User: The target is a bacterial HTH cro/C1-type domain-containing protein.

Target sequence: MANKVKLIPFSQIEKRWMKNPEFRRIIKEREPYFNVVRQLVKERIKQKRTQEYMAKKTGLRQEAISAMESLRREPQLSTLYKYATALGVKVLKLS

Starting binder sequence: MSERLKELKREIAEALEELADETKELELDENLRILNKFYDFLEVQGRAIREGGPSFTPEDLEEGLEYLREAVEEARKEKEEEEEEE

Predicted complex (target, then binder):
Amino acid sequence: MANKVKLIPFSQIEKRWMKNPEFRRIIKEREPYFNVVRQLVKERIKQKRTQEYMAKKTGLRQEAISAMESLRREPQLSTLYKYATALGVKVLKLS
Amino acid sequence: MSERLKELKREIAEALEELADETKELELDENLRILNKFYDFLEVQGRAIREGGPSFTPEDLEEGLEYLREAVEEARKEKEEEEEEE
Repeated sequence: MANKVKLIPFSQIEKRWMKNPEFRRIIKEREPYFNVVRQLVKERIKQKRTQEYMAKKTGLRQEAISAMESLRREPQLSTLYKYATALGVKVLKLS
Repeated sequence: MSERLKELKREIAEALEELADETKELELDENLRILNKFYDFLEVQGRAIREGGPSFTPEDLEEGLEYLREAVEEARKEKEEEEEEE
């Protein structure tokens, strides 16, 4: 609790954005990547590993780790593999 | 016209990266969702610039930027308060 960052409620802005059909289309396009990346980021946080640790372990730049985690860029399969391997993750659910 | 929208998009991208950095080590279901939605928002603007077609309005971009700047300030304030308490 002490380290939790409070973010202002986003839902009102999101509701307006969802009226844009192009926005809805892009969400659908990227949803599978978001689901996979979310599982990996949750595991990194669970293990108390920093993004800096992940960059060192994978050989990727920290900017690339950050971009993947936020889905600024959709990761290549090799990037996902390196990231998962660095955490010892053997199986991810694709649903 | 497009110069102003490109500048707003750049400012949003910068604020978004700052928010991602400020929250990167936190337990993140809602934070990660918000970051992802902002990058989806920026992708709409990026496609409109590259390919033409519909985009968000300048008002939408200004609102998004204001939200992000407030969120960054809130994240920093919360860290500052925790440091003083410790």

Advisor: Every structure and outcome here is computed, and none is measured.

User: Weaker or stronger: the binder with D29→P + E63→A?

Advisor: Weaker, by prediction. The binder loses two salt bridges, from D29 to target K42 and from E63 to target R16. Either loss could matter. The starting design remains the parent sequence.

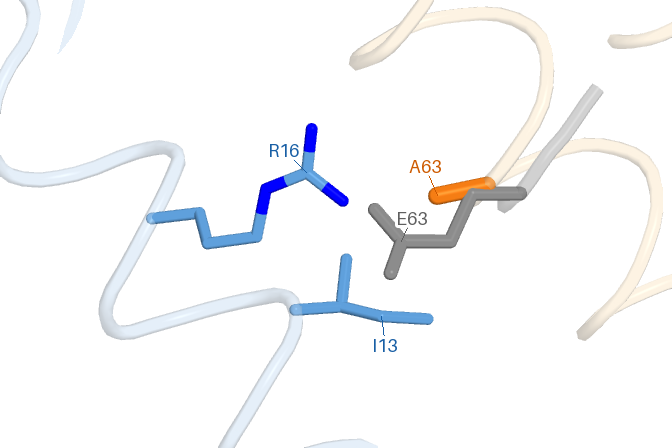
E63→A near target I13 and R16, with the old side chain gray, the new one orange and target residues blue. Throughout, dashed lines are the polar contacts of just the one model drawn; the text goes by what most predictions agree on, which may be fewer bonds.

User: Does the E22→D + N31→I + L35→R + E43→S variant show enhanced affinity over the parent sequence?

Advisor: No, predicted affinity is greatly diminished, and no reliable pose emerges. Of the replaced residues, only E43 makes substantial contact, against target I26, so the old contacts hardly explain the drop.

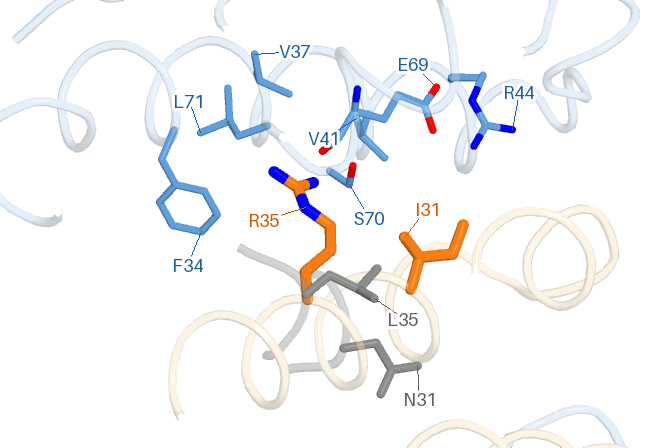
L35→R and N31→I overlaid on the parent pose, near target F34, V41 and S70.

User: What's the binding outcome of L32→K + I34→M + F38→Y + F56→Q?

Advisor: A large predicted reduction, with the binder's placement uncertain. Originally, binder L32 meets target F34, R38 and V41, while binder I34, F38 and F56 together cover target F10, W17 and F23. More polar side chains may suit these greasy surfaces poorly.

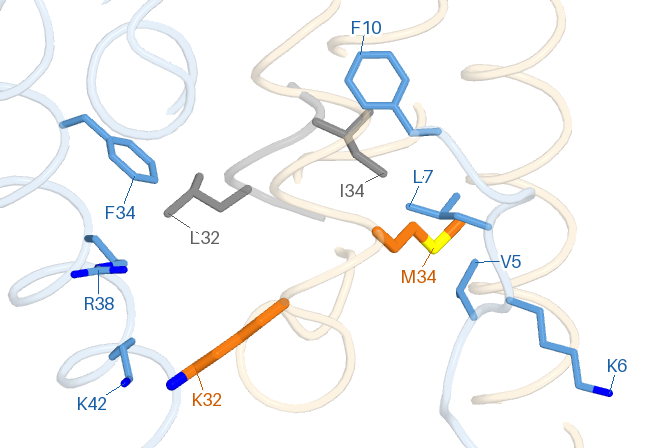
L32→K and I34→M overlaid on the parent pose, near target F10, F34 and R38.

User: Would K37→L + F41→L + F56→R + A71→V disrupt binding?

Advisor: Yes, predicted binding is severely disrupted, leaving no dependable pose. Leucine cannot reproduce binder K37's salt bridge to target E14, and two rings that lie against target W17 disappear.

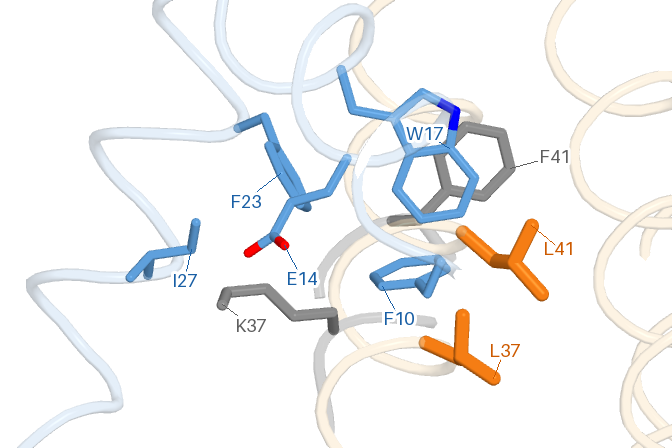
K37→L and F41→L overlaid on the parent pose, near target E14, W17 and F23.

User: Does E25→D + D40→N make the binder stick better?

Advisor: Yes, it improves predicted binding, and this variant becomes the parent sequence. Binder D25 keeps the salt bridge to target R44 but lets go of target T50 and Q51. Binder N40 still nestles against target F23, I26 and I27, with a hydrogen bond replacing the salt bridge to target R30. A neutral amide may be easier to bury there, though neither mutation is tested alone.

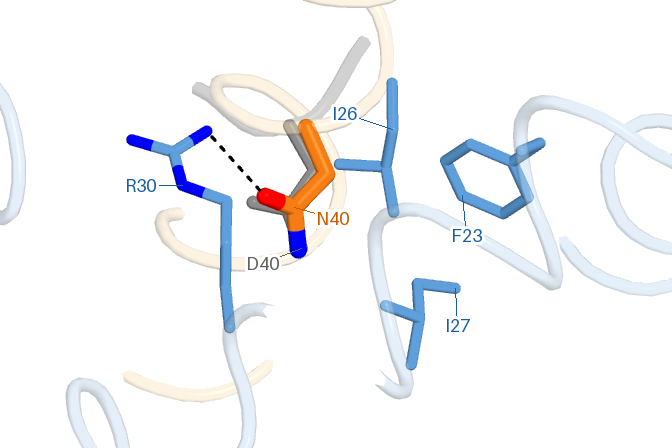
D40→N among target F23, I26, I27 and R30.

User: How does K37→M + F41→P compare with the parent sequence in affinity?

Advisor: It is predicted to fall far short. Methionine preserves packing against target F10, F23 and I27 but forfeits the salt bridge to target E14. Proline still touches target W17, yet may distort the binder's second helix.

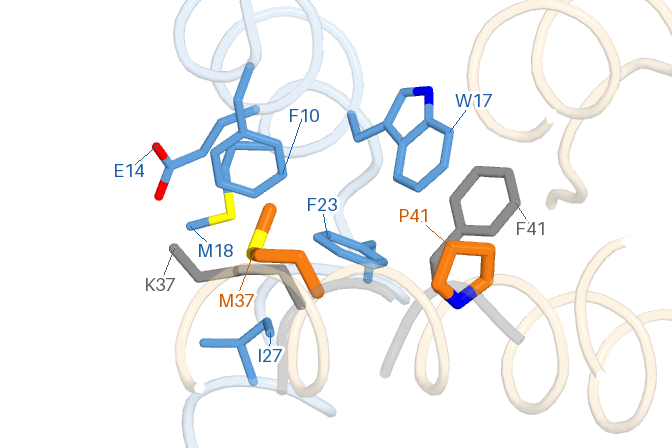
K37→M and F41→P beside target F10, E14, W17 and F23.

User: Weaker or stronger: the binder with I34→V + S55→H?

Advisor: Neither, by prediction, so the parent sequence stays. Valine covers target F10 as isoleucine does, and binder loop position 55 only grazes target N20 with either side chain.

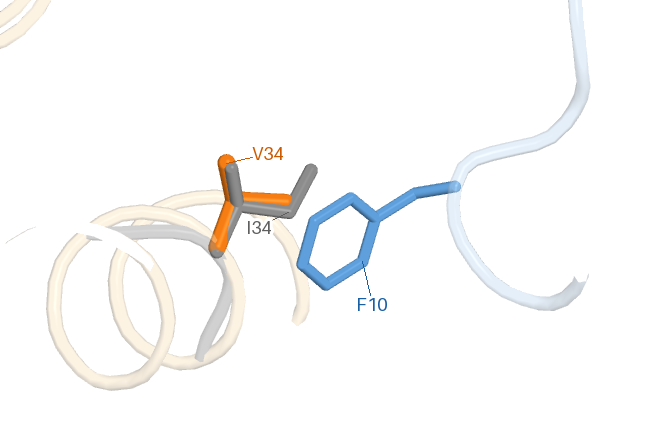
I34→V beside target F10.

User: Does the N40→Y + V44→H variant show enhanced affinity?

Advisor: No, modelled affinity is sharply diminished. Tyrosine keeps the hydrogen bond to target R30 and histidine adds one to target N20, but both positions lose contact with target F23. The larger side chains may fit this patch poorly.

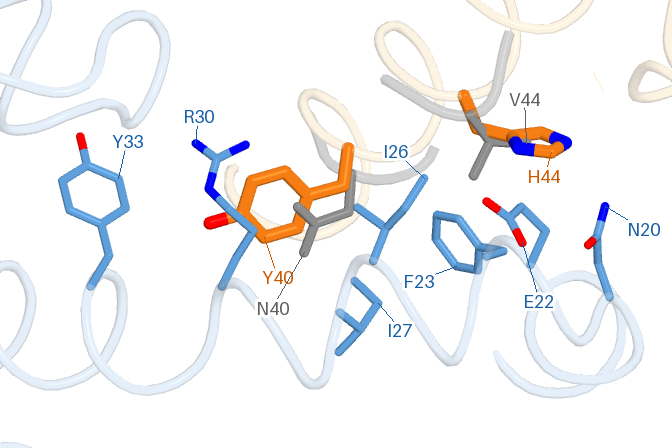
N40→Y and V44→H near target N20, F23, I26 and R30.

User: What's the binding outcome of E27→S + L28→M + N40→R + F56→D?

Advisor: A steep predicted reduction, without a trustworthy pose. Arginine could repel target R30, the partner of binder N40, while aspartate puts a charge where binder F56 meets target W17 and F23.

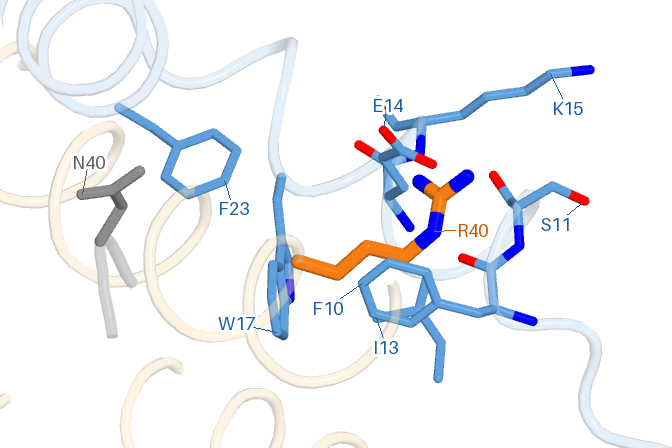
N40→R overlaid on the parent pose, with target F10, E14, W17 and F23.

User: Would F38→Q + Y39→R + V44→T + S55→P disrupt binding?

Advisor: Yes, computed binding is badly disrupted, and the new contacts are uncertain. Binder F38 normally rests on target F10 and W17, and binder V44 on target E22, F23 and I26. Making both polar may be the cost, though no mutation is isolated.

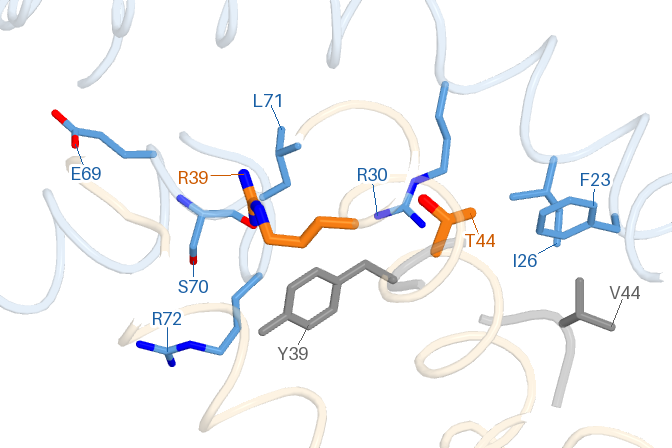
V44→T and Y39→R overlaid on the parent pose, near target F23, I26, L71 and R72.

User: Does Y39→N + F56→I make the binder stick better?

Advisor: No, predicted binding is much worse. Asparagine gains a hydrogen bond to the backbone of target S70 but loses the packing against target R72. Isoleucine holds none of the ring's contacts with target W17, N20 and F23, suggesting that hydrophobicity alone is insufficient there.

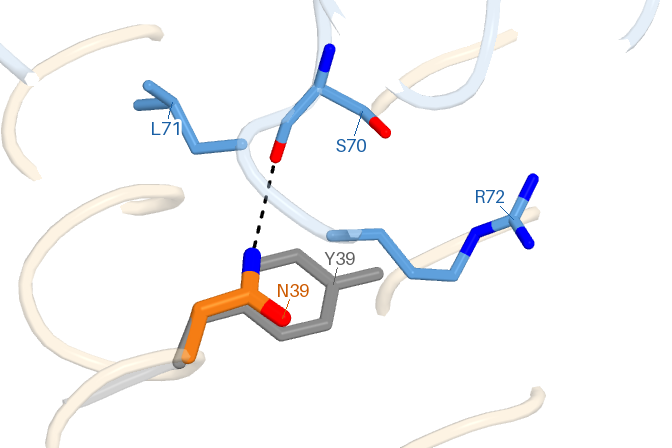
Y39→N beside target S70, L71 and R72.

User: How does D29→E + R33→N + F38→E + N40→Y compare with the parent sequence?

Advisor: Its expected affinity falls far short, and its pose is unresolved. The binder gives up the arginine that pairs with target E14, swaps a ring facing target F10 and W17 for an acid, and adds bulk near target R30. Any of these could contribute.

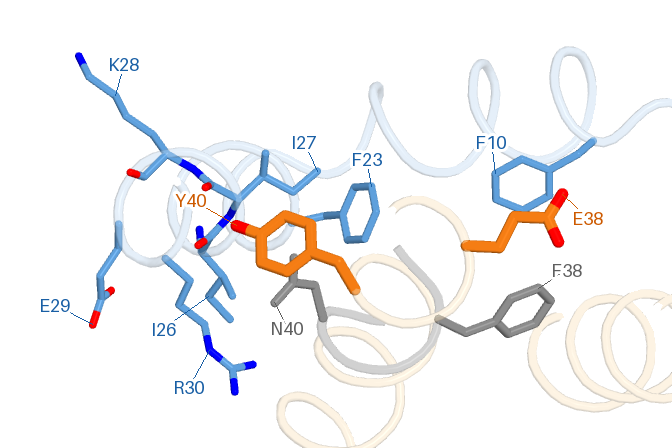
N40→Y and F38→E overlaid on the parent pose, near target F10, F23 and R30.

User: Weaker or stronger: the binder with L32→I + F38→Q + N40→L + K79→R?

Advisor: Far weaker, by prediction, and the binder shifts. Its I32 loses the contacts with target F34, R38 and L71, its Q38 only brushes target I8 and F10, and its L40 cannot hydrogen-bond to target R30. Binder position 79 makes no lasting contact either way.

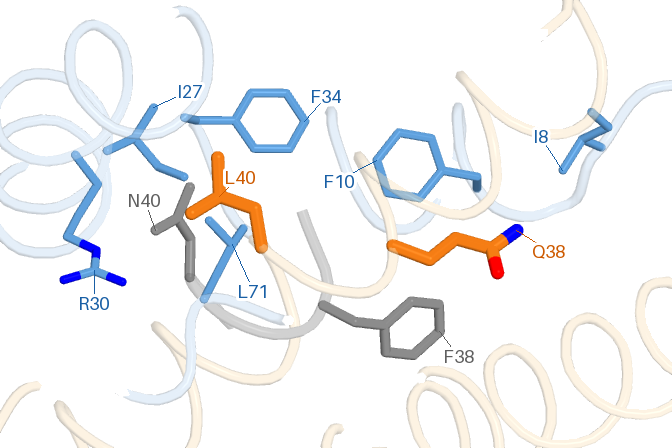
N40→L and F38→Q near target F10, I27 and F34, with the parent overlaid on the new pose.

User: Does the K24→R + D25→H + N36→D + E63→I variant show enhanced affinity?

Advisor: No, predicted affinity is comparable, and the parent sequence stays. Binder positions 24 and 25 release target R44, while D36 remains against target F34 and L71. Isoleucine lies on target I8 and I13, and binder D60 takes over the salt bridge to target R16, perhaps offsetting the losses.

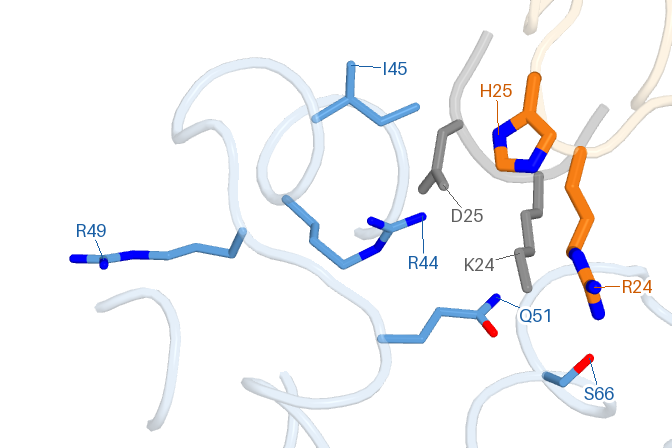
K24→R and D25→H near target R44, Q51 and S66.

User: What's the binding outcome of D29→E + Y39→E + N40→W + E63→W?

Advisor: A major predicted reduction, with no convincing pose. Tryptophan may overcrowd binder N40's site beside target F23, I26 and I27, and the tyrosine ring against target L71 and R72 is gone.

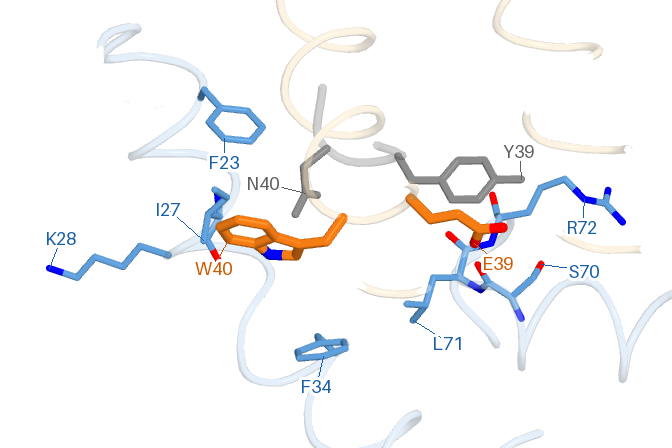
N40→W and Y39→E overlaid on the parent pose, near target F23, I27, L71 and R72.

User: Would N36→R + E63→Y disrupt binding?

Advisor: Yes, modelled binding is heavily disrupted. Arginine adds a salt bridge to target E31, and tyrosine trades one with target R16 for a hydrogen bond to target Q12. Elsewhere, binder L28 leaves target I45 and binder R47 loses its bridge to target E29. These mixed changes don't clearly explain so large a drop.

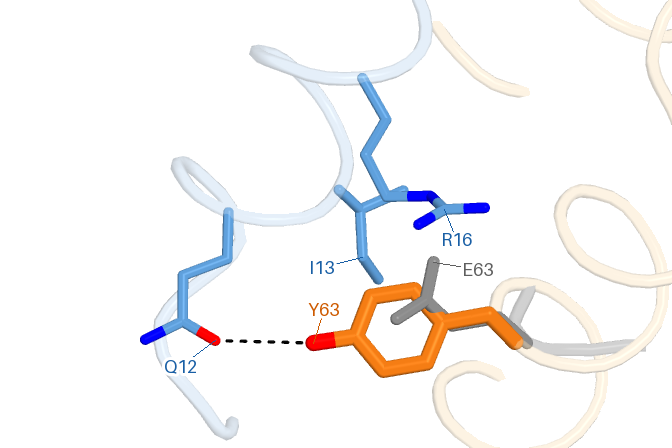
E63→Y beside target Q12, I13 and R16.

User: Does E27→I + L28→T + Y39→R + P58→L make the binder stick better?

Advisor: Yes, it improves predicted binding and becomes the parent sequence. Binder I27 picks up target I45 as the neighboring T28 disengages, and binder L58 makes no steady contact. Binder R39 keeps the packing against target L71 and R72, despite the like charge, and adds hydrogen bonds to target S70. Binder D25 also reaches target T50 and Q51. These gains may act together.

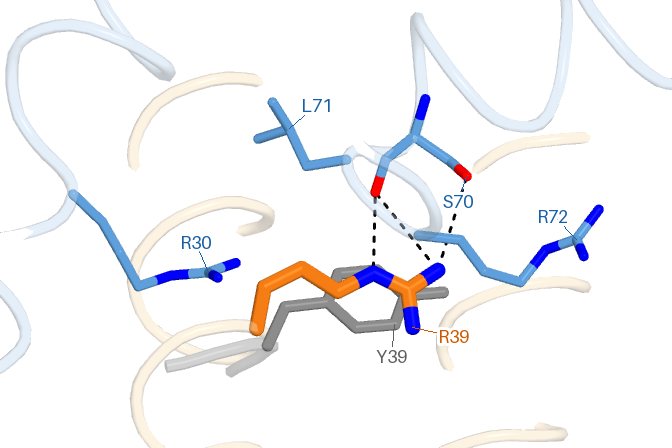
Y39→R near target R30, S70, L71 and R72.

User: How does D29→Q + I34→A + F38→W + F41→V compare with the parent sequence?

Advisor: It falls far short in predicted affinity and is dropped. Glutamine touches target R38 and K42 but loses both salt bridges, and binder K24 and D25 lose their bonds to target R44. The other three replacements still reach target F10 or W17, though perhaps with a poorer fit.

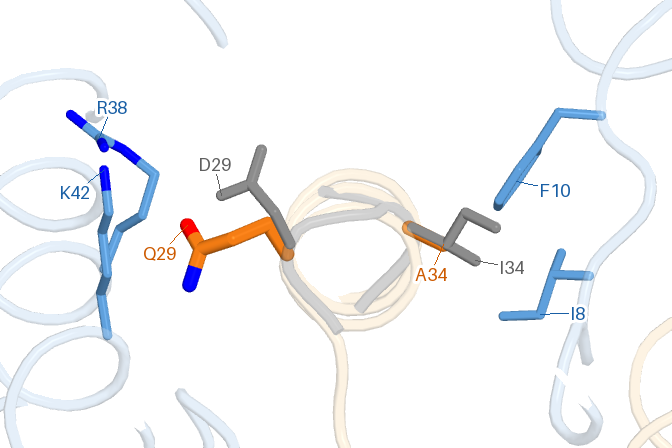
D29→Q and I34→A near target I8, F10, R38 and K42.

User: Which design is best overall?

Advisor: The one carrying E25→D + E27→I + L28→T + Y39→R + D40→N + P58→L. It is predicted to bind far better than the start, with a confidently modelled interface.

Final sequence: MSERLKELKREIAEALEELADETKDLITDENLRILNKFRNFLEVQGRAIREGGPSFTLEDLEEGLEYLREAVEEARKEKEEEEEEE

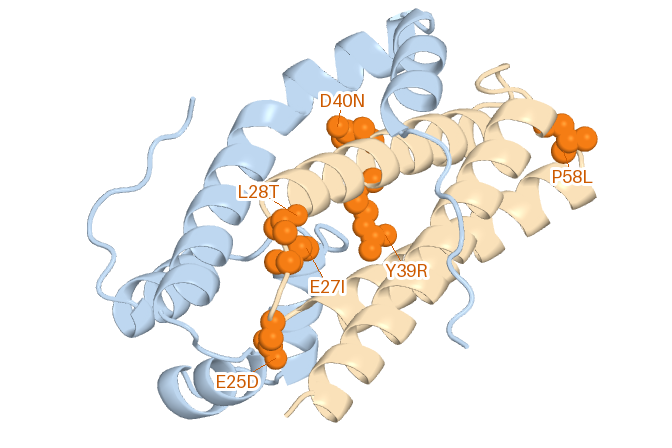
The final complex, with the target pale blue, the binder pale orange and side chains changed from the start as orange spheres.

User: What does this target want from a binder?

Advisor: The predictions favor hydrophobic packing bordered by complementary charges, though combined mutations make each preference an inference. Phenylalanines at binder 38, 41 and 56 cover target F10, W17 and F23, supported by valine at binder 44 and isoleucine or valine at 34. Binder L32 sits against target R38 and V41, and a hydrophobic loop residue at binder 27 or 28 reaches target I45.

Among polar residues, the predictions favor binder R33 and K37 facing target E14, binder D29 facing target R38 and K42, and a compact asparagine at binder 40 beside target R30. Binder 39 accommodates tyrosine or arginine, both long enough to lie along target L71 and R72. Binder 24, 25 and 63 tolerate some change.

They disfavor variants that replace the three phenylalanines, put a bulky residue or leucine at binder 40, make binder 44 polar, remove the charge at binder 29 or 37, or place proline in the binder's second helix.